# Editing a Nanobody Against a Glycosyl Transferase

A small helical alanine sits at the heart of this site, with several nanobody side chains gathered around it. The target is a glycosyl transferase family protein from Pseudomonadota, possibly one domain of it. All structures here are modelled, so every binding effect is a prediction rather than a measurement.

Target sequence: MLLAARLLWDKGVGEYIQACRYLLAQGREIRFLLAGSSDLGNPAAIPEDVIRAWVNEGIVEWLGHVSDMRALLGSVDLVVLPSYREGLPTILVEAAACGLPLIATDVPGCREVVTDGADGLLVPVRDARALACAIARLTDDRPLAARLGAAARRKVELFFDERIVTQLTLGVYEELLIDVPRR

Starting nanobody: QVQLQESGGGLVQAGGSLRLSCAAAGRTDSIYGYGWFRQAPGKEREFVGTMFLSDGETYYADSVKGRFIISRDNAKNTVYLQMNSLKPEDTAVYYCAALDKKYRRSRAFHYWGQGTQVTVSS

Predicted complex (target, then binder):
């Protein structure tokens, strides 16, 4: 299971850690991954010593900066983004394109990618227990996780194609001058 | 390797209290959490509660929250489960288990005690 973001508190990393602790407390055999770097110049950044304490407790495995996100997404079963706010959450779009089941918070940016119960699960912000329950639901019900992942993939492929068509309408010659890797 | 031994089980009337002990022996320096689980006849083993050692935080199953309390001896080799307001449905064999940093990849309780019977009568 993966959370990938800049390691800021408003990405819901705290709630992710609490959810991981609760699931570990239950004896669940789940690997919890945390990808991303701490931005030490940002006062909202999570200090590295806090992250290392979580690793030393055995709660999560910290991967740091990941240069090949697609390879990482190919090695995980579930992607979680419990952010307090998002624009367009690129990691959810990438994970959906890989057919991965998604859990995100019920905020406008995440709702652009996930419709609760149809192509992923949405949980309330700042609710580590609801996050843990959603994770448990998808790890306990693999057919459900597979259906949600497949639906997320279909939606993102269509949504991504529609976004490209809209950009073509507004800036056609820009696309002709830029080699865009779409296939 | 770590050995866990539960004690303190027995027969108690509904509404009563009981305290279980879990003594840990052996190489405990890599243990980072102790958990309590229970198994009633014909049922799967279920989570009761866990304490993480770094900060003493505890997590409980909904069925026992508010009634059961995990505590630890400051000598660090004994964990307790205080069970209050016991109900007949709390009847089970209770197991102590431990999380070990050496087995982080499995994310499972690696060491288990042999269990102690708790019987709650009406």
């Amino acid at each position: 299971m993966l959370l990938a973001a800049r390691l800021l508190w408003d990405k819901g990393v705290g709630e992710y850690i609490q959810a991981c602790r609760y699931l570990l407390a239950q004896g669940r055999e789940i690997r919890f991954l945390l990808a991303g770097s701490s931005d030490l110049g940002n006062p909202a950044a999570i200090p590295e010593d806090v992250i290392r304490a979580w690793v030393n407790e055995g709660i999560v495995e910290w991967l740091g900066h990941v240069s090949d996100m697609r390879a990482l997404l190919g090695s995980v079963d579930l992607v979680v983004l419990p952010s307090y706010r998002e624009g367009l959450p690129t990691i959810l779009v990438e994970a959906a394109a890989c057919g991965l089941p998604l859990i995100a918070t019920d905020v406008p940016g995440c709702r652009e990618v996930v419709t609760d119960g149809a192509d992923g699960l949405l949980v309330p912000v700042r609710d580590a227990r609801a996050l843990a329950c959603a994770i448990a639901r998808l790890t306990d019900d693999r057919p459900l996780a597979a259906r949600l992942g497949a639906a997320a993939r279909r939606k993102v492929e269509l949504f991504f194609d529609e976004r490209i068509v809209t950009q073509l309408t507004l800036g056609v010659y820009e696309e002709l001058l830029i080699d865009v890797p779409r296939r | 390797q770590v050995q866990l031994q539960e004690s303190g089980g027995g027969l108690v009337q509904a509404g009563g209290s009981l305290r279980l002990s879990c003594a840990a022996a052996g190489r405990t320096d890599s243990i980072y959490g102790y958990g309590w689980f229970r198994q009633a006849p014909g049922k799967e083993r279920e989570f009761v509660g866990t304490m993480f050692l770094s900060d003493g935080e505890t997590y409980y199953a909904d069925s026992v929250k508010g009634r059961f309390i995990i505590s630890r001896d400051n000598a660090k080799n004994t964990v307790y489960l205080q069970m209050n307001s016991l109900k007949p449905e709390d009847t089970a064999v209770y197991y102590c288990a431990a999380l070990d940093k050496k087995y982080r990849r499995s994310r499972a309780f690696h060491y288990w005690g042999q269990g102690t019977q708790v019987t709650v009568s009406s």

Numbering runs sequentially along each chain, not by an antibody scheme. Residues belong to the nanobody unless marked "target". Each trial edits, and is compared with, the working design: the best so far.

## Trial 1

What does D55→Q/R104→Q/R107→I/F109→W do to the starting design?

Prediction: It underperforms badly in silico, with no reliable pose. Neutral glutamine cannot keep D55's salt bridge to target R21, and tryptophan may crowd target A25 and G27, where F109 rests. R104 and R107 also give up charges beside the target loops, so blame cannot be assigned.

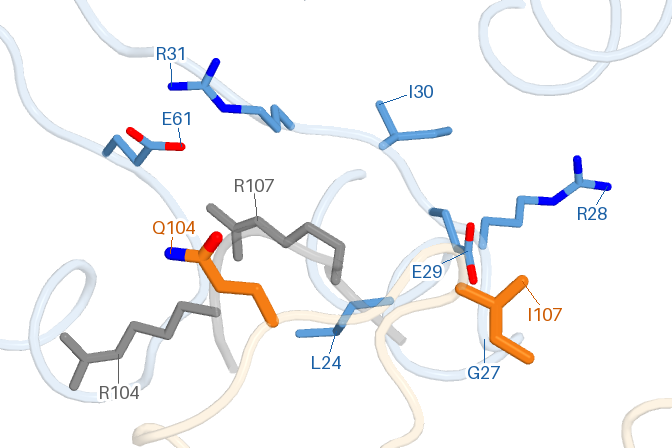
R107→I and R104→Q on the earlier pose near target E29 and I30, with old side chains gray, new ones orange and target residues blue. These views use one predicted model apiece and draw its polar contacts as dashes; the text follows the consensus of the predictions, so the two can differ.

## Trial 2

How does S30→D/F52→Y/S106→G/R107→K fare?

Prediction: The modelled interaction gets stronger, making this the working design. F52 lay against target R21, L24 and A25. Y52 hydrogen-bonds to the backbone of target R21 and A25 and reaches target I59, plausibly explaining the gain, though no edit is isolated. K107 only grazes target E29, giving up arginine's packing and backbone hydrogen bonds. Positions 30 and 106 contribute little contact before or after.

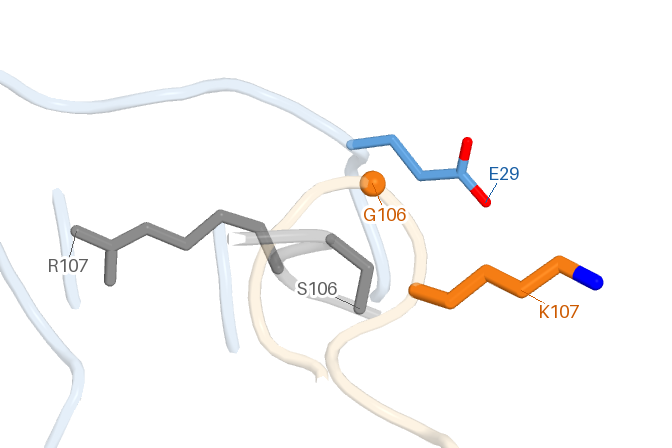
R107→K and S106→G near target E29, with the old binder overlaid on the new pose.

## Trial 3

What follows from R105→T/A108→L in CDR3?

Prediction: The pair is expected to reduce affinity sharply, and docking becomes uncertain. Removing R105's positive charge near target R31 should ease repulsion. Suspicion therefore falls on leucine, which may not fit where little A108 meets target L24.

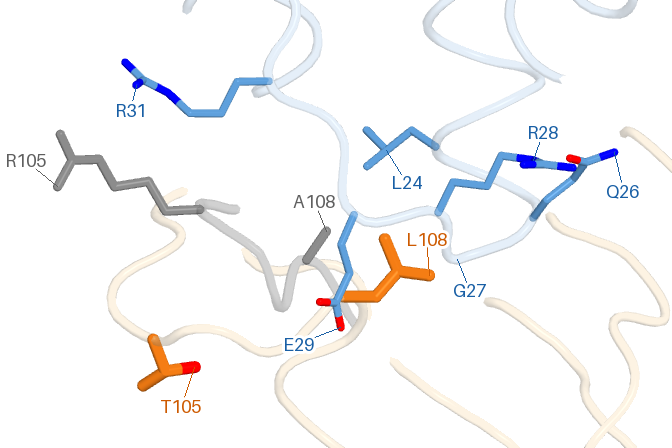
A108→L and R105→T on the earlier pose, near target L24 and R31.

## Trial 4

What is the effect of Y52→H/S54→N/R104→G/G106→T?

Prediction: It is predicted to be strongly deleterious, leaving the pose unresolved. In CDR2, histidine probably falls short of the target backbone that Y52 reaches, while asparagine may upset S54's hydrogen bond to target E57. CDR3 also loses the side chain lying against target G58.

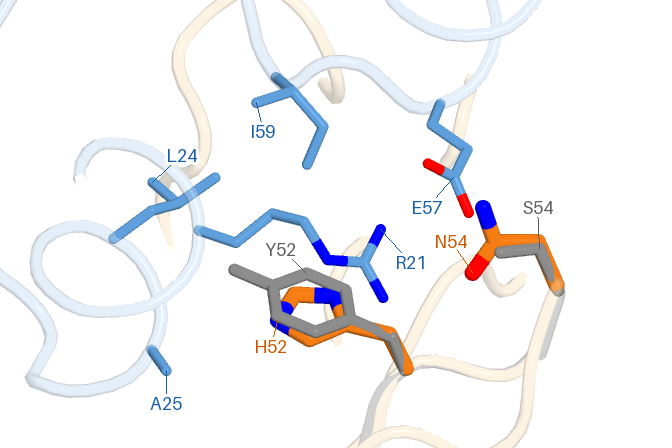
Y52→H and S54→N on the earlier pose, near target R21, A25 and E57.

## Trial 5

How does the interface respond to T50→A/D55→Y/E57→D/Y59→W in CDR2?

Prediction: The modelled interaction gets much weaker, with no dependable placement. Alanine lacks the hydroxyl that probably bonds T50 to the target A25 backbone, and Y55 cannot form a salt bridge. Tryptophan also enlarges the ring covering target R21, Y22 and A25. The nanobody's own E57 was only peripheral.

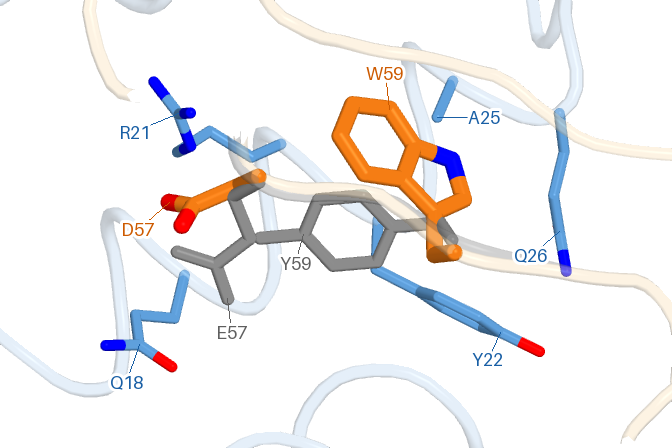
Y59→W and E57→D on the earlier pose, near target Q18, R21 and Y22.

## Trial 6

Where does Y59→H/K101→Q/K107→R/F109→Y lead?

Prediction: The variant heavily underperforms in silico and lacks a credible pose. R107 merely restores the starting residue, so the others are likelier causes. Histidine offers the target helix a smaller ring, Y109 adds a hydroxyl near target A25 and G27, and glutamine may lose K101's hydrogen bond to the target N56 backbone.

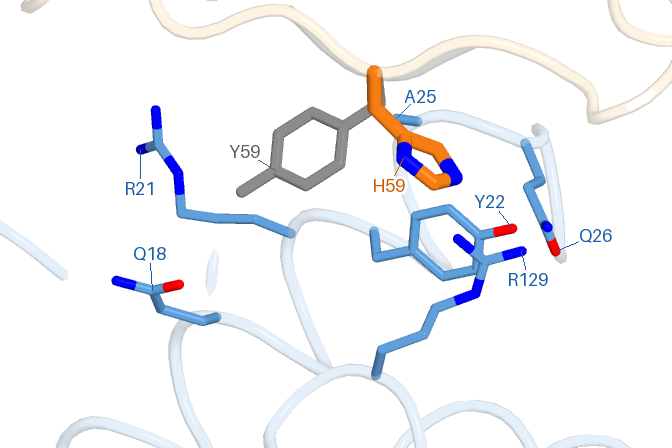
Y59→H on the earlier pose, near target R21, Y22 and A25.

## Trial 7

What happens with K101→R/A108→G in CDR3?

Prediction: These edits are expected to enhance affinity, and both enter the working design. R101 keeps the hydrogen bond to the target N56 backbone, without lysine's packing. G108 trades packing on target L24 for light contact there and along target G27 to E29. R105 no longer sits close to target R31's like charge, while R104 leaves target G58. Glycine may let the loop settle more comfortably.

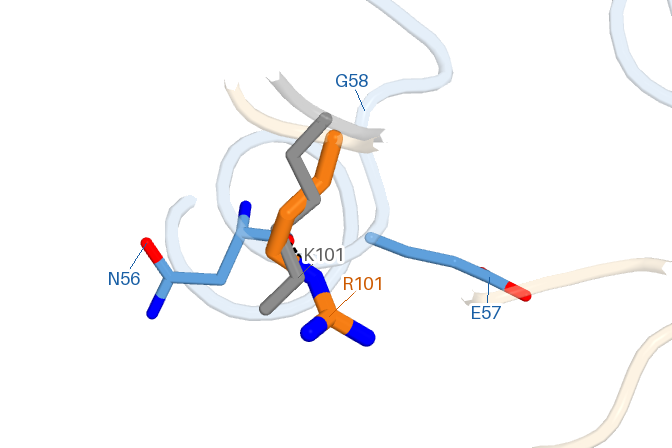
K101→R near target N56, E57 and G58.

## Trial 8

How does Y52→L/Y59→H/L99→V/R101→I compare?

Prediction: It far underperforms in silico, yielding no trustworthy complex. Both tyrosines on the target helix disappear, and valine may be too short to replace L99 against target L24. The hydrocarbon side chains at 52 and 101 also cannot hydrogen-bond to the target backbone.

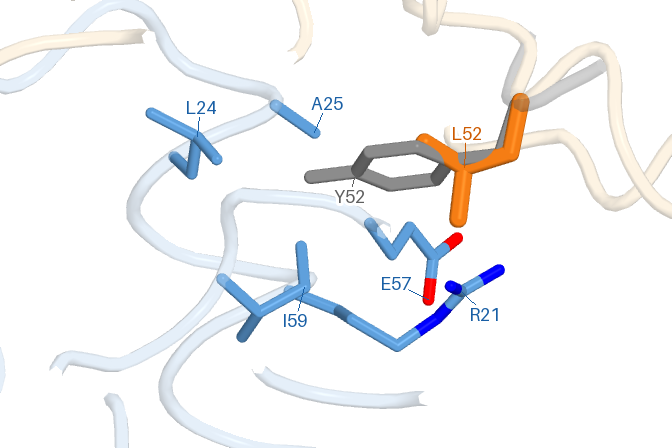
Y52→L on the earlier pose, near target R21, A25 and I59.

## Trial 9

What should we expect from Y32→P/Y52→F/S54→D/R105→Q?

Prediction: The modelled interaction weakens greatly and its geometry becomes uncertain. The starting design tolerated F52, so that reversion is probably not the whole cause. D54 puts an acid beside target E57, and proline may distort CDR1 where Y32 meets target L24, E57 and G58. R105, by now bonded to the target V55 backbone and resting on target E61, loses its charge.

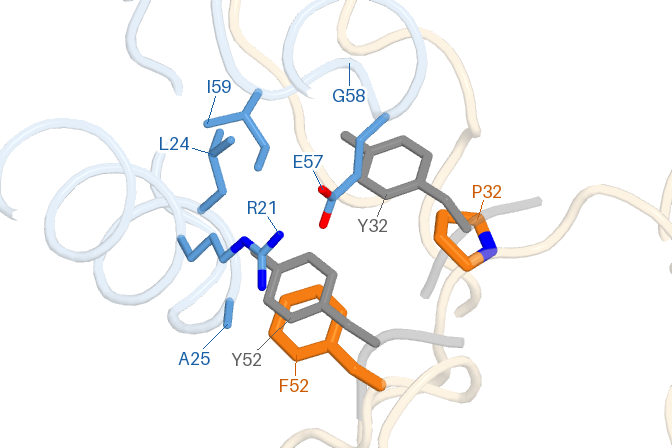
Y52→F and Y32→P near target A25, E57 and G58.

## Trial 10

What does R105→Y/G108→F do in CDR3?

Prediction: The pair is predicted to be highly deleterious, and no convincing pose emerges. Tyrosine removes a positive charge beside target E61. Phenylalanine adds a ring where glycine skims target L24 and the following loop, suggesting crowding, as in trial 3.

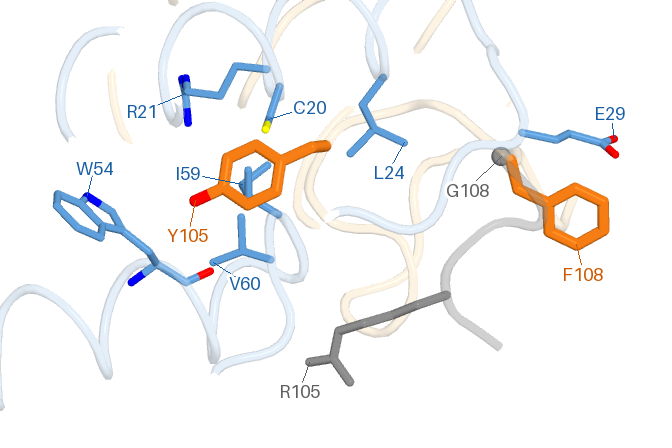
R105→Y and G108→F on the earlier pose, near target L24, E29 and V60.

## Trial 11

How does Y52→R/S54→E/L99→F/G106→L turn out?

Prediction: A steep drop in affinity is expected, without a reliable docking. R52 could repel target R21, and E54 could repel target E57, replacing hydrogen bonds with like charges. F99 and L106 add bulk near target L24 and target E29 to R31, respectively.

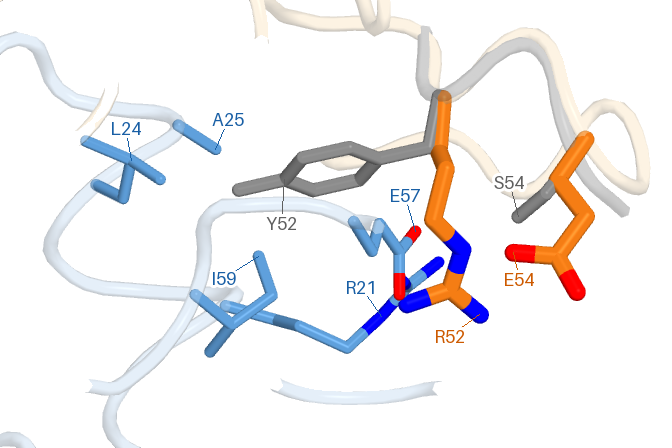
Y52→R and S54→E on the earlier pose, near target R21 and E57.

## Trial 12

What comes of Y32→K/S54→L/Y59→V/F109→M?

Prediction: The variant underperforms by a wide margin in silico, its placement unclear. K32 might pair with target E57, but leucine cannot replace S54's hydrogen bond there. Losing the flat rings of Y59 and F109 probably also leaves target A25 poorly covered.

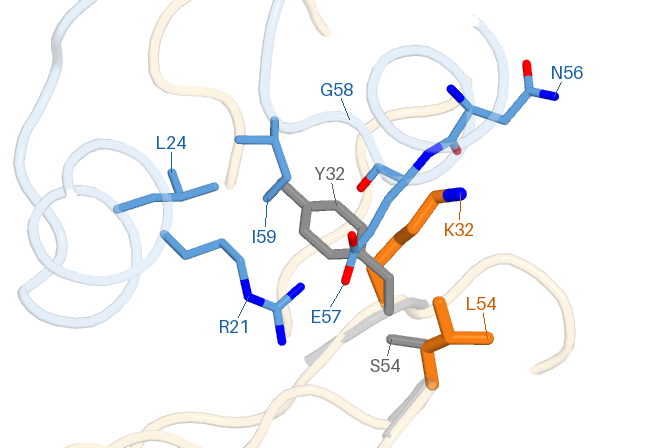
Y32→K and S54→L on the earlier pose, near target L24, E57 and G58.

## Trial 13

What is the result of T50→D/Y52→R/G106→D/G108→S?

Prediction: The modelled interaction becomes far weaker, with no settled pose. T50 and Y52 both hydrogen-bond to the target A25 backbone, and charges may be costly to bury there. D106 also brings an acid near target E29, while S108 adds a side chain at a close approach.

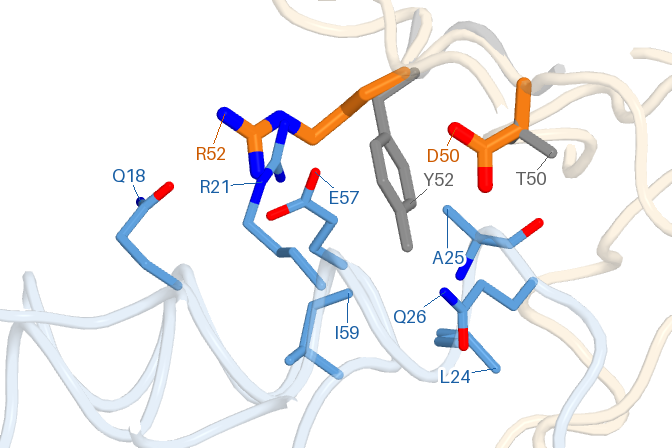
Y52→R and T50→D on the earlier pose, near target R21 and A25.

## Trial 14

How does T50→F/R105→A perform?

Prediction: It is expected to reduce affinity severely, although a pose survives. F50 still touches target A25 but loses threonine's hydrogen bond. Y52 loses its own bond and packing there, as though the new ring displaces it, and Y32 leaves target L24. A105 gives up target V55 and E61 and only brushes target R31.

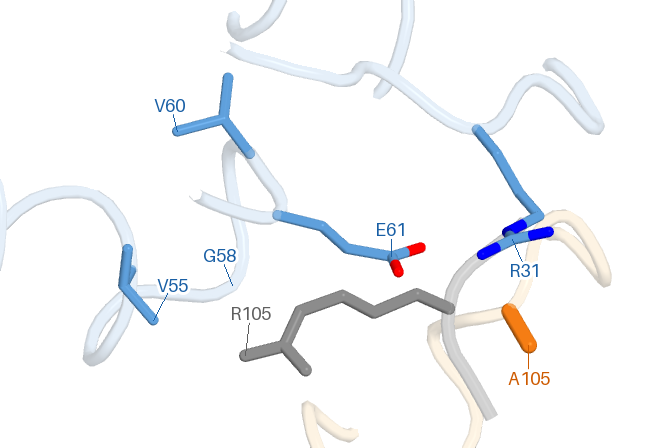
R105→A near target R31, V55 and E61.

## Trial 15

What changes with Y32→F/F109→L?

Prediction: These edits are predicted to be very deleterious, and the pose is no longer dependable. F32 keeps a ring but lacks the hydroxyl that probably bonds to the target G58 backbone. Leucine may cover target A25 and G27 less well than F109. Neither effect is isolated.

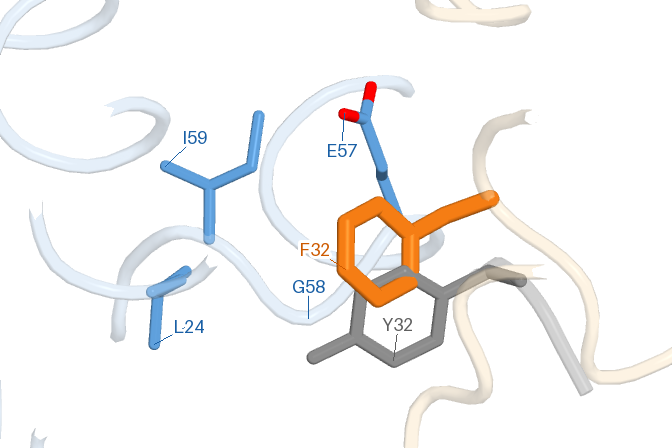
Y32→F near target L24, E57 and G58.

## Trial 16

How does the design respond to S54→R/R105→N/G106→R/K107→Y?

Prediction: It underperforms drastically in silico, with no clear docking arrangement. Arginine could complement target E57 but may be too large for S54's place. N105 shortens the side chain reaching target V55 and E61, while R106 and Y107 add bulk where CDR3 only skirted target E29.

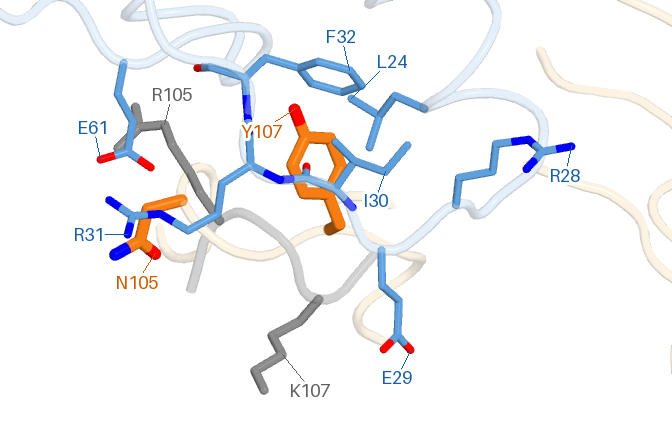
K107→Y and R105→N on the earlier pose, near target E29, R31 and E61.

## Trial 17

What does D29→S/Y32→T/G56→D/K102→R bring?

Prediction: The set is predicted to be beneficial and becomes the working design. T32 keeps contact with target E57 but drops target L24 and G58, including the hydrogen bond, which makes F109→L the likelier culprit in trial 15. R104 returns to target G58, and R105 leaves target E61. Positions 29, 56 and 102 make no lasting contact before or after. The contacts do not explain the gain.

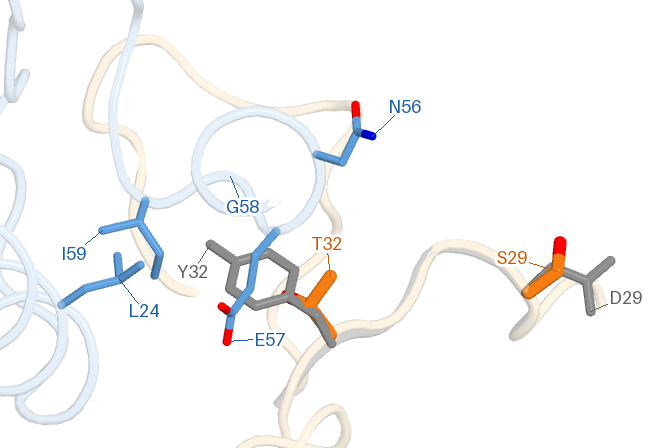
Y32→T and D29→S, with target L24, E57 and G58.

## What this target wants

The best design combines the edits of trials 2, 7 and 17. It far outperforms the start in silico and has a confidently modelled interface.

Final nanobody: QVQLQESGGGLVQAGGSLRLSCAAAGRTSDITGYGWFRQAPGKEREFVGTMYLSDDETYYADSVKGRFIISRDNAKNTVYLQMNSLKPEDTAVYYCAALDRRYRRGKGFHYWGQGTQVTVSS

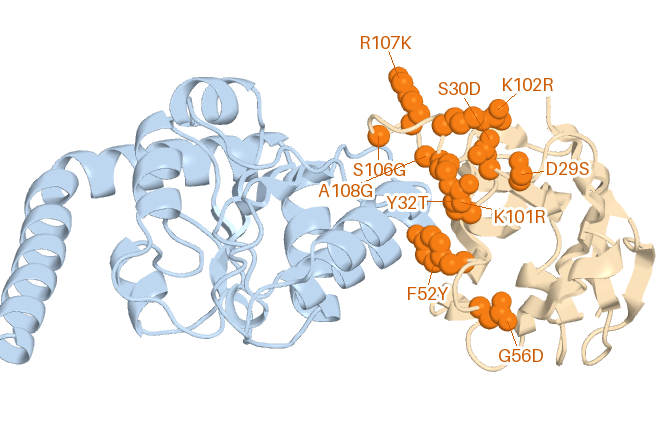
The final complex, with the target pale blue, the nanobody pale orange and side chains that differ from the start as orange spheres.

The predictions favor surrounding target A25 with aromatic rings at F47, Y52, Y59 and F109, while T50 and Y52 hydrogen-bond to the helix backbone. F37 covers target Q26 and G27, and L99 supplies a hydrophobic contact with target L24.

Around this core, they favor acidic D55 and D62 opposite target R21 and R129, a small hydroxyl at S54 for target E57, and a long basic side chain at 101 for the target N56 backbone. Position 32 can do without a ring, and 107 without arginine.

The models argue against bulk at 50 and 108, charge at 50 and 52, acids or large side chains at 54, and replacing Y59 or F109. Because every trial combines edits, these preferences remain inferences about individual positions.